Tuning an antibody against an FDX-ACB domain-containing protein

An arginine stands out on the site studied here: it sits on a target helix among mostly greasy and acidic side chains, so it offers a positive charge where much of the surroundings offers a negative one or none. The target is an FDX-ACB domain-containing protein from an Alphaproteobacteria bacterium, and the binder is an antibody Fv, a heavy and a light variable domain. Every structure and every change in binding described below was computed by a model that scores predicted interfaces; nothing was measured.

Target sequence: MSFKTPNTPVPNEISLVLGDALHNLRSALDIMLVECFKARKKGTSGVKFPFAEDAVKLDEIIKKSLNHGGEDICRLIRSMKPYKGGNINLRGLHDLDISDKHKMLIAAPRKGLYHQIEFVFIINGNITTRIKDGKVIEDKSLPSTIIKSFEVKSIIPENLETTSIVFSESTPFPQKPVIEILKEICKLVDEILDAFEGILVST

Starting antibody: VH: EVKLEESGGGLVQPGGSLKLSCAASGFIFRRYNMSWVRQTPDKRLELVAATLLFESEDYYPDSVKGRFTISRDRAKNTLYLQMSSLKSEDTAMYYCTRGHLVYRNLLEYWGQGTLVTVSA VL: DIVMTQSQKFMSTSVGDRVTVTCKASQNIGDDLAWYQQKPGQSPKGLIYSASTRFSGVPDRFIGSGSGTDFTLTISNVQSGDLAEYFCQQYKEYPVTFGAGTKLELK

Here is the predicted structure of the unmutated complex.
């Protein structure tokens, strides 16, 4: 069966950098929500983007910890369905961020070596991290602490057929290509950040 | 001022194709759910396509799935509805709508509509 | 899908009257209910959202009420400009759905 896990290991540096990218995306949600509460001059103690097992538990978290931020913020969060059985990509970001990064990734059958693929991480339009040959070749700090956009690109040599690094069966995205899922999650996080910015501007 | 201006309607033969456009202005286009709602000659309203924030897939009812495609051009602030394999029951006034920022499924603003007539 | 029912297709009224348009949801939608007005030759325009909150610029003679499954739009002191078709819409869950409309006619 072609869906069986191959034995080829993924270099640890790729898993660590992807883990860092996922954590940055997840953290952007927390930072954004704290900034919304600050802008409204509301207390920020215990304020973080909520993730729950289901819609009922989500509502309990919102009522306990976030209601003082305003009904519009709370309704917007509920509409994003950050719970199991809700938005798969959003809950999946949470689940990936807390998982064992060394067991997240497996190599799919391929004709090239995945360490010939360059990965480029872009925050707020600036390249921050490059991975080539399984090694970080560029890692830059940004002066901004506010993440307004996050992108992940793969650069594949023109003469190399595509090499797929996929999520393992133990993740929320079994056998799914990592780059495609990361692009979807980046788009989702960007949309969430924009929606909350929109609420602050309109109030 | 929020403005939605539809265009591209007209008379088309059954089996034909048509592309509707909705020029949007007065708001930040990328922040809102956008959809197409049609009103048939008997005045009934039906959602026929939506591009929803936070969702990975666009919505289509079974009556148009596979035949209609919604899309956005964020550079031009324009929403599109590509229609193919048109049938006489697709004859309707087609409205572009913008969702509310917080009550995202509430259709807050409507354009003037563009008429599509599918007739032999 | 949530079915929205407006049982009266037509209602006759006179200027100055009070009229009530009804809308019923096939399941509990809380207060996620909007009312639209459509005059002849025009697109729908929002009147009410959250079951009872008027859109900006809507006169206070338009009164929305109800929650759960049973909703009403009451128009007090009907004016000639109110002779239009009225649609309800639920936005509790996707797909959003509409009632078939109630046409308010002069009589």
């Amino acid at each position: 069966m072609s869906f069986k896990t191959p034995n080829t290991p993924v270099p640890n540096e790729i898993s660590l950098v992807l883990g860092d990218a996922l954590h940055n995306l997840r953290s952007a949600l927390d930072i954004m929500l704290v900034e919304c509460f600050k802008a409204r001059k509301k207390g920020t103690s215990g304020v973080k983007f909520p993730f729950a097992e289901d819609a009922v538990k989500l509502d309990e978290i919102i009522k306990k910890s976030l209601n003082h931020g305003g009904e519009d913020i709370c309704r917007l969060i509920r509409s994003m369905k950050p719970y199991k059985g809700g938005n798969i990509n959003l809950r999946g970001l949470h689940d990936l961020d807390i998982s064992d990064k060394h067991k997240m990734l497996i190599a799919a059958p391929r004709k090239g070596l995945y360490h010939q693929i360059e990965f480029v991480f872009i925050i707020n339009g600036n390249i921050t991290t490059r991975i080539k040959d399984g090694k970080v070749i560029e890692d830059k700090s940004l002066p901004s602490t506010i993440i307004k956009s996050f992108e992940v690109k793969s650069i594949i040599p023109e003469n190399l057929e595509t090499t797929s690094i996929v999520f393992s069966e133990s993740t929320p995205f079994p056998q799914k290509p990592v780059i495609e899922i990361l692009k979807e999650i980046c788009k989702l996080v960007d949309e969430i950040l924009d929606a909350f910015e929109g609420i602050l501007v309109s109030t | 001022e929020v403005k939605l201006e539809e265009s591209g309607g007209g008379l088309v033969q059954p089996g034909g194709s048509l592309k509707l456009s909705c020029a949007a202005s007065g708001f930040i286009f990328r922040r809102y759910n956008m959809s197409w709602v049609r009103q048939t000659p008997d005045k009934r309203l039906e959602l026929v396509a939506a591009t929803l924030l936070f969702e990975s897939e666009d919505y289509y009812p079974d009556s148009v799935k596979g035949r209609f495609t919604i899309s956005r051009d964020r550079a031009k602030n324009t929403l599109y509805l590509q229609m193919s394999s048109l049938k006489s029951e697709d004859t309707a006034m087609y409205y572009c709508t913008r969702g509310h920022l917080v009550y995202r499924n509430l259709l807050e603003y409507w354009g003037q509509g563009t008429l599509v007539t599918v007739s032999a | 899908d949530i079915v929205m029912t407006q049982s009266q297709k037509f209602m006759s009224t006179s200027v100055g009257d009070r009229v009530t348009v009804t809308c019923k949801a096939s399941q509990n939608i809380g207060d996620d209910l909007a009312w639209y007005q459509q005059k002849p030759g025009q697109s729908p325009k929002g009147l009410i959202y959250s079951a009872s909150t008027r859109f900006s610029g809507v006169p206070d003679r338009f009164i929305g009420s109800g929650s759960g499954t049973d909703f009403t739009l009451t128009i007090s002191n009907v004016q000639s400009g109110d002779l239009a078709e009225y649609f309800c819409q639920q936005y509790k869950e996707y797909p959003v759905t509409f009632g078939a409309g109630t046409k308010l006619e002069l009589k």

Binder residues carry the prefix H: or L: for their chain, and target residues carry none. Numbering simply counts along each chain. The arginine is R75. Near it lie the greasy L76, M80, L188, I192 and I199, and the acidic E191, D194 and E197. In the starting model, H:F54 in CDR-H2 filled the greasy patch, H:R30 and H:R31 in CDR-H1 paired with D194 and E197, H:L101 and H:V102 in CDR-H3 lay against I199, and L:D32 in CDR-L1 formed a salt bridge with R75. Each design below altered the incumbent, the best design so far, at three positions.

The first design combined the edits H:R30D, H:S56N and L:D32E. Together they may render the binder less potent than the incumbent, so the starting antibody stayed in place. H:R30 had held D194 through a salt bridge; H:D30 paired with K176 instead. In CDR-H2, H:S56 had only grazed N89, and H:N56 found no lasting contact. L:E32 gave up R75 for a salt bridge with K81 and contact with S79. The whole pose shifted, so no single edit can be blamed, though an acidic residue at H:30 probably suits the neighbourhood of D194 poorly.

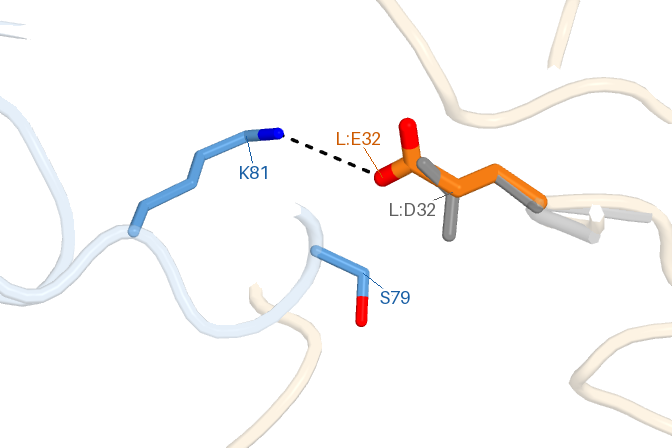
L:D32E with the target's S79 and K81; the old side chain is gray, the new one orange and the target's residues blue, with the old binder laid onto the new pose. Each close-up shows one of several predicted models, with close polar atoms joined by dashes; the text follows the consensus of the predictions, so the two can differ.

The next design carried H:Y103H, L:D31K and L:Y94L. With these edits introduced, the predicted affinity of the binder for the target rose, and the design became the incumbent. H:Y103, in CDR-H3, had rested against R75; H:H103 kept that contact and added a hydrogen bond to it. L:K31 and L:L94 made no lasting contact with the target. The extra polar contact may have helped, but the three edits were not tested apart.

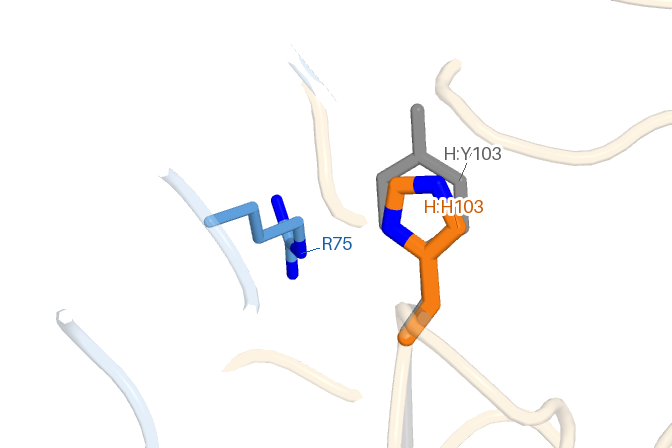
H:Y103H beside the target's R75.

On that new incumbent, a design tried H:R30Q, H:F54L and H:L101S. By the model's reckoning, this variant was a far weaker binder, and it was dropped. H:R30 had a salt bridge with D194, which uncharged glutamine cannot form. H:F54 had lain against L76, M80, L188, E191, I192 and A195, while its backbone hydrogen-bonded to N87 and E191. H:L101 had covered G198 and I199. The variant was not placed with confidence, so its new contacts are unknown; smaller or more polar side chains at greasy contacts are a plausible part of the loss.

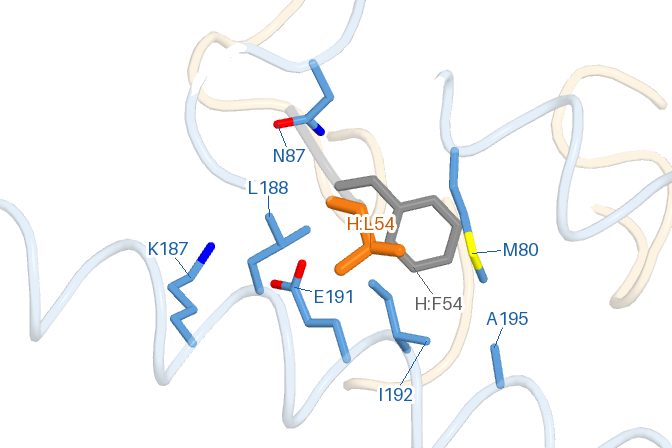
H:F54L with the target's M80, N87, K187, L188, E191, I192 and A195, the variant laid onto the earlier design's pose.

Another design joined H:R31T, H:S56R and H:L101Y. Bearing these substitutions, the binder was predicted to bind the target far less strongly, and the incumbent stood. The side chain of H:R31 had hydrogen-bonded to the backbone of D194 and formed a salt bridge with E197. Threonine has no charge to offer E197, which may account for some of the fall. H:S56 had been marginal, and H:L101 had sat on G198 and I199. The model gave no dependable placement for the new side chains.

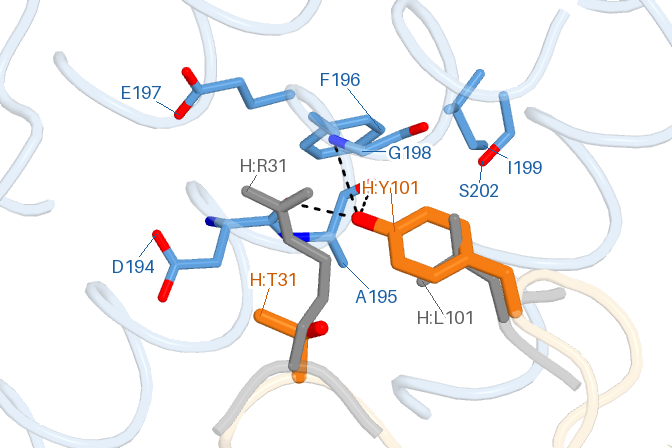
H:L101Y and H:R31T with the target's D194, A195, F196, E197, G198, I199 and S202.

Then came H:L53D, H:F54S and H:V102W. Here is the call for that design: predicted binding was far down, and it was not kept. H:L53, in CDR-H2, had touched E191, where an aspartate would bring like charge to like. H:F54 had its broad greasy contact, which a small polar serine could hardly replace. H:V102 had lain against D72, R75 and I199, and tryptophan is much larger. The modelled pose was too uncertain to divide the loss among them.

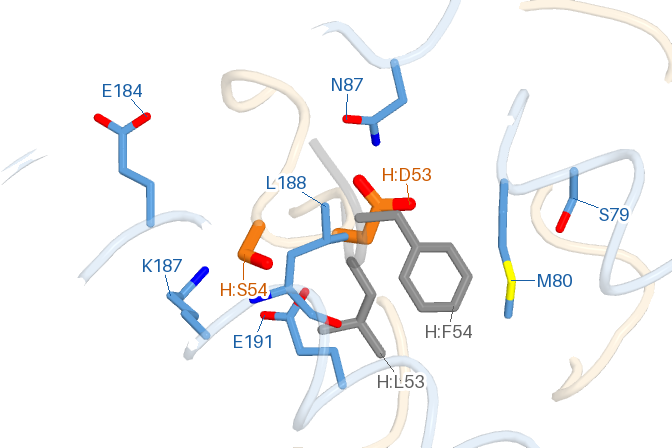
H:F54S and H:L53D with the target's S79, M80, N87, E184, K187, L188 and E191, the variant laid onto the earlier design's pose.

A further design paired H:L53F with H:F54L and added H:L101K. The trio may render the binder far less potent than the incumbent, which was retained. This moved the aromatic ring one position along CDR-H2, from the residue that met the greasy patch to the one that met E191. It also put a charged lysine where H:L101 had rested on G198 and I199. A charged side chain is probably a poor match for I199, but without a trustworthy pose the shares of the three edits stay open.

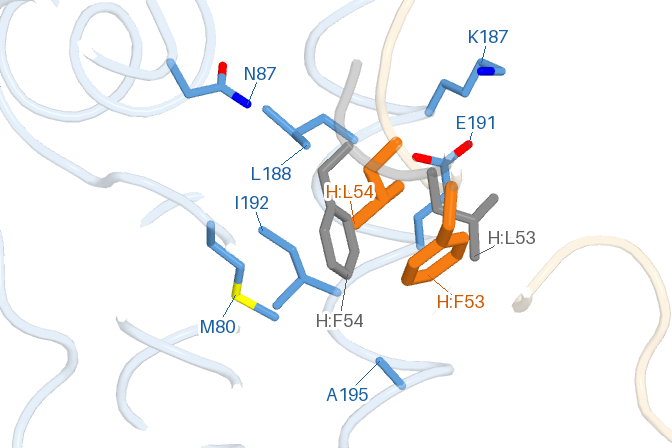
H:F54L and H:L53F with the target's M80, N87, K187, L188, E191, I192 and A195, the variant laid onto the earlier design's pose.

The following design held H:R30I, H:R31K and H:H103R. With them introduced, the predicted affinity fell far, and the incumbent was unchanged. Isoleucine removed the charge that had met D194. Lysine kept the positive charge at H:31, next to D194 and E197, yet the design as a whole still failed to hold a confident pose. At H:103, arginine replaced a histidine that had hydrogen-bonded to R75; two positive side chains there would be expected to repel.

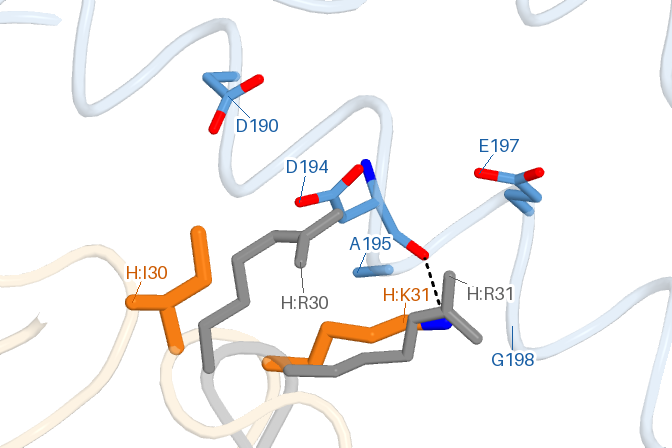
H:R31K and H:R30I with the target's D190, D194, A195, E197 and G198.

Next were H:L52I, H:H103Y and H:R104P. By the model's reckoning, this was a far weaker binder than the incumbent, and it went no further. H:L52, in CDR-H2, had made no lasting target contact. H:H103Y restored the starting residue and gave up the histidine's hydrogen bond to R75. H:R104, in CDR-H3, had lain against S79. The starting antibody was modelled confidently with tyrosine at H:103, so that edit alone seems an unlikely cause of so large a drop; proline, which stiffens a backbone, is a more likely suspect, though not an isolated one.

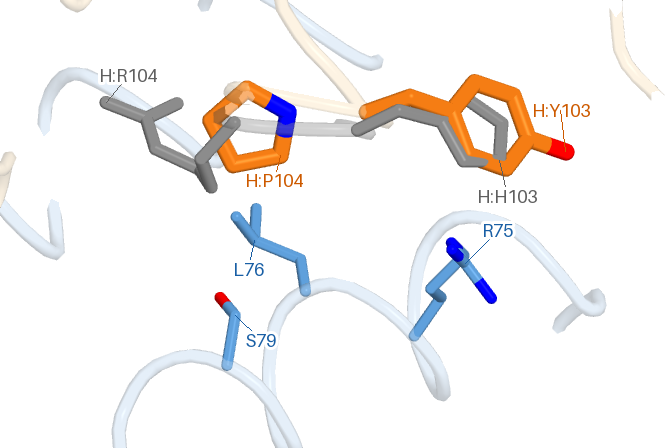
H:H103Y and H:R104P with the target's R75, L76 and S79.

One design brought in H:R31E, H:F54D and H:S56M. Bearing these edits, the binder was predicted to bind far less strongly, and the incumbent held. Glutamate reversed the charge facing D194 and E197, and aspartate replaced the ring that had met the greasy patch and E191. Both put negative charge near negative charge, a likely source of trouble. H:S56 had only brushed N89, and the model could not settle where methionine, or either acid, would go.

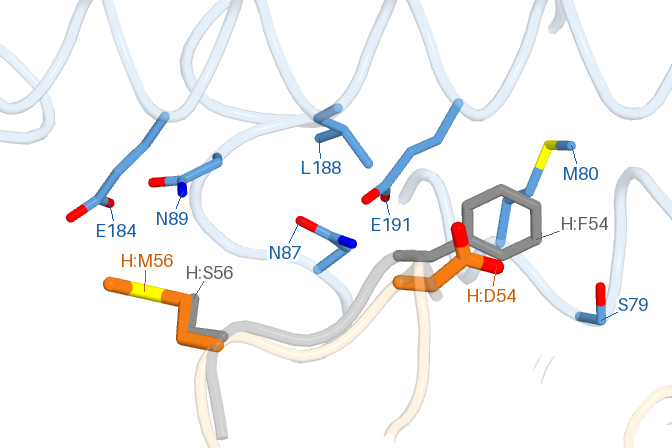
H:F54D and H:S56M with the target's S79, M80, N87, N89, E184, L188 and E191, the variant laid onto the earlier design's pose.

The next set was H:S56G, H:L101F and H:V102L. Here is the call: predicted binding was down, and the incumbent remained. H:F101 kept G198 and I199 and gained A195, while H:L102 kept D72 but lost R75 and I199. H:G56 made no lasting contact. Elsewhere H:R104 gained hydrogen bonds to S79, but L:D32 lost its salt bridge with R75. That lost charge pairing may have outweighed the gains.

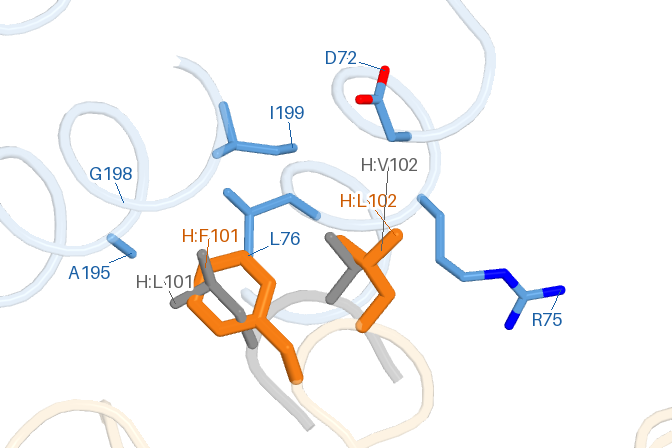
H:V102L and H:L101F with the target's D72, R75, L76, A195, G198 and I199.

A related design used H:R31T, H:S56T and H:L101V. It may render the binder far less potent than the incumbent, so it was set aside. This time the contacts could be read. H:T31 still touched D194 but had lost the salt bridge with E197 and the hydrogen bond to the backbone of D194. The shorter H:V101 only grazed L76, I199 and S202, and H:T56 reached E184. The missing charge at H:31 and the weaker greasy contact at H:101 both fit the fall.

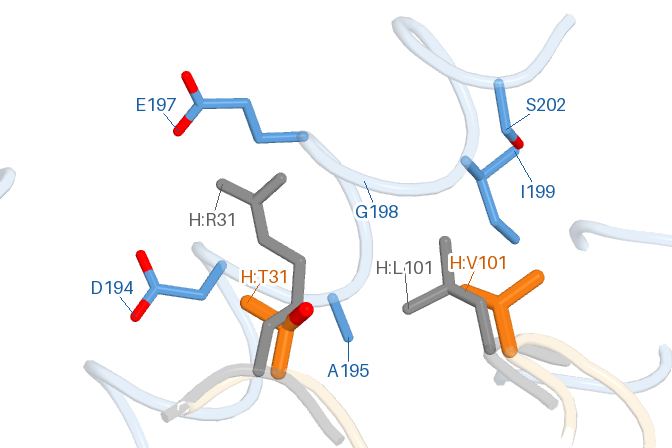
H:L101V and H:R31T with the target's D194, A195, E197, G198, I199 and S202.

Then H:R104N, L:D32T and L:Y91V were combined. With these introduced, the predicted affinity fell far, and nothing was carried forward. Threonine could not keep the salt bridge L:D32 had made with R75, which is a reasonable partial explanation. H:R104 had rested on S79, and L:Y91, in CDR-L3, had lightly met R75. No reliable pose showed what replaced them.

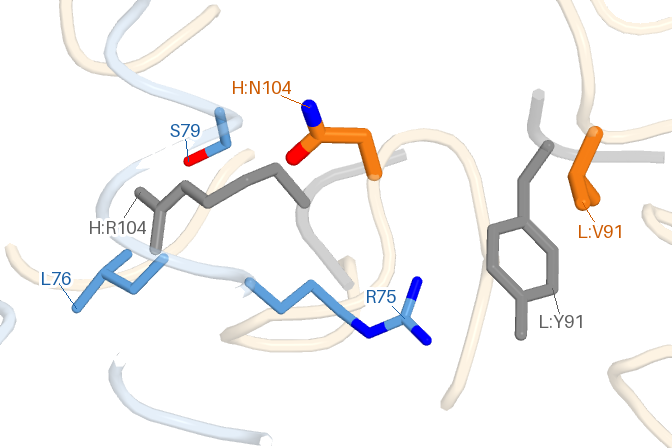
H:R104N and L:Y91V with the target's R75, L76 and S79.

Another design had H:S56T, L:G30D and L:K92I. By the model's reckoning, it was about as good a binder as the incumbent, which kept its place. H:T56 touched E184 instead of grazing N89. Neither light-chain position, in CDR-L1 or CDR-L3, had a lasting target contact before or after. Edits this far out on the rim would be expected to change little.

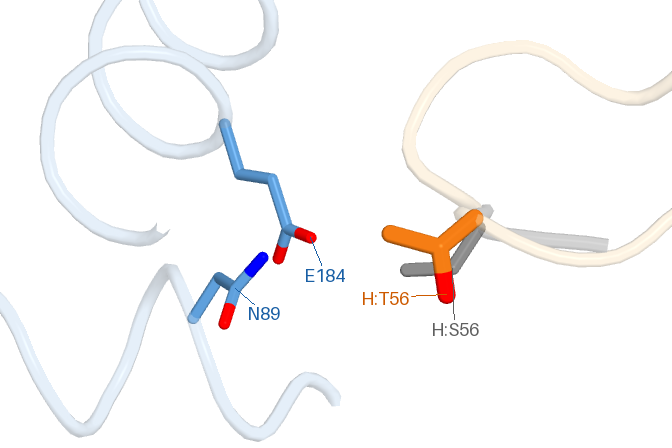
H:S56T with the target's N89 and E184.

H:S56T returned with H:R104H and H:L106A. Bearing these substitutions, the binder was predicted to bind the target more strongly, and it became the incumbent. The contacts do not explain the gain. H:T56 merely grazed N89, as serine had; H:H104 met L76 and S79 only lightly; and H:106, in CDR-H3, had no target contact either way. H:R30 gained contact with D194, but H:L53 lost E191 and H:L101 lost G198.

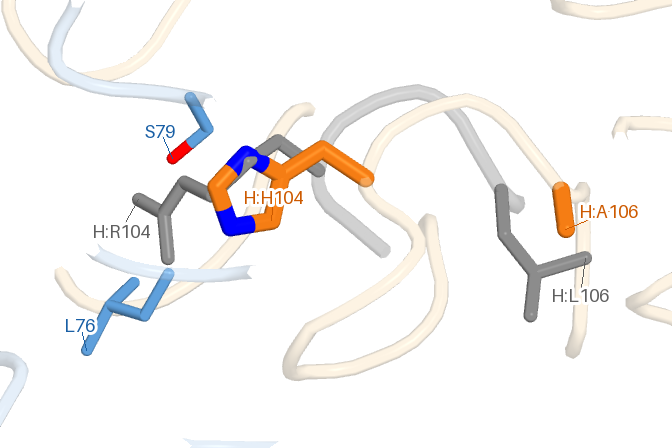
H:R104H and H:L106A with the target's L76 and S79.

On this incumbent, a design tested H:R30Y, H:F54L and H:L101I. Here is the call: predicted binding was far down, and the incumbent stayed. Tyrosine could not supply the charge with which H:R30 had met D194. Leucine replaced the ring at H:54, and isoleucine replaced the leucine that had lain on I199. The pose was again unreliable, so the loss of charge is only one likely contributor.

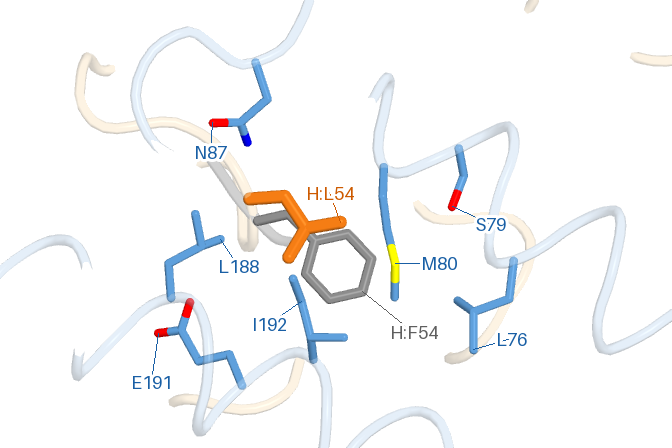
H:F54L with the target's L76, S79, M80, N87, L188, E191 and I192.

The overall best was therefore the design that added H:S56T, H:R104H and H:L106A to H:Y103H, L:D31K and L:Y94L. It was predicted to bind far more strongly than the starting antibody.

Final antibody: VH: EVKLEESGGGLVQPGGSLKLSCAASGFIFRRYNMSWVRQTPDKRLELVAATLLFETEDYYPDSVKGRFTISRDRAKNTLYLQMSSLKSEDTAMYYCTRGHLVHHNALEYWGQGTLVTVSA VL: DIVMTQSQKFMSTSVGDRVTVTCKASQNIGKDLAWYQQKPGQSPKGLIYSASTRFSGVPDRFIGSGSGTDFTLTISNVQSGDLAEYFCQQYKELPVTFGAGTKLELK

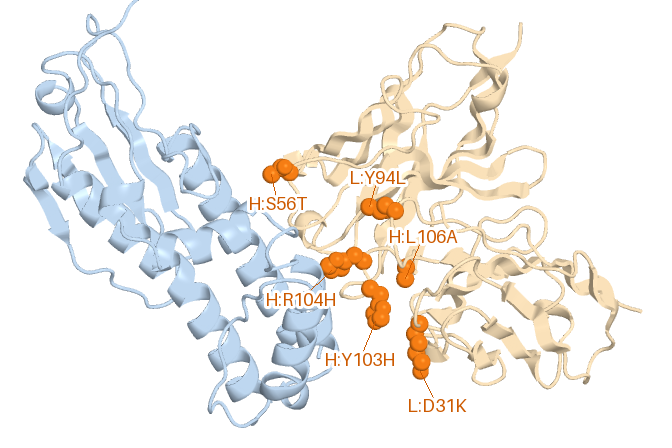
The whole final complex, with the target pale blue, the binder pale orange and the side chains that differ from the start shown as orange spheres.

What this target wants, as far as the predictions go, is a greasy centre flanked by matched charges. They favor keeping phenylalanine at H:54, against L76, M80, L188, I192 and A195; leucine, serine and aspartate there all appeared in designs that fell far, though always in company. They favor arginine at H:30 and H:31, facing D194 and E197. Acidic and uncharged replacements came with losses at both, and even lysine at H:31 did, alongside two other edits.

For R75, the predictions favor aspartate at L:32 and histidine at H:103, and give reason to avoid arginine at H:103. At H:101 and H:102, leucine and valine remain the safest choices against I199: polar, charged, larger and differently shaped greasy replacements all arrived in weaker designs, none tested alone. H:104 tolerated histidine, while proline and asparagine came with large losses. H:56 touches little, and threonine there went with a gain, a tie and a large loss, so its partners probably mattered more. Above all, the predictions favor leaving the central contacts intact and exploring the rim, while remembering that the last gain had no clear explanation in the contacts.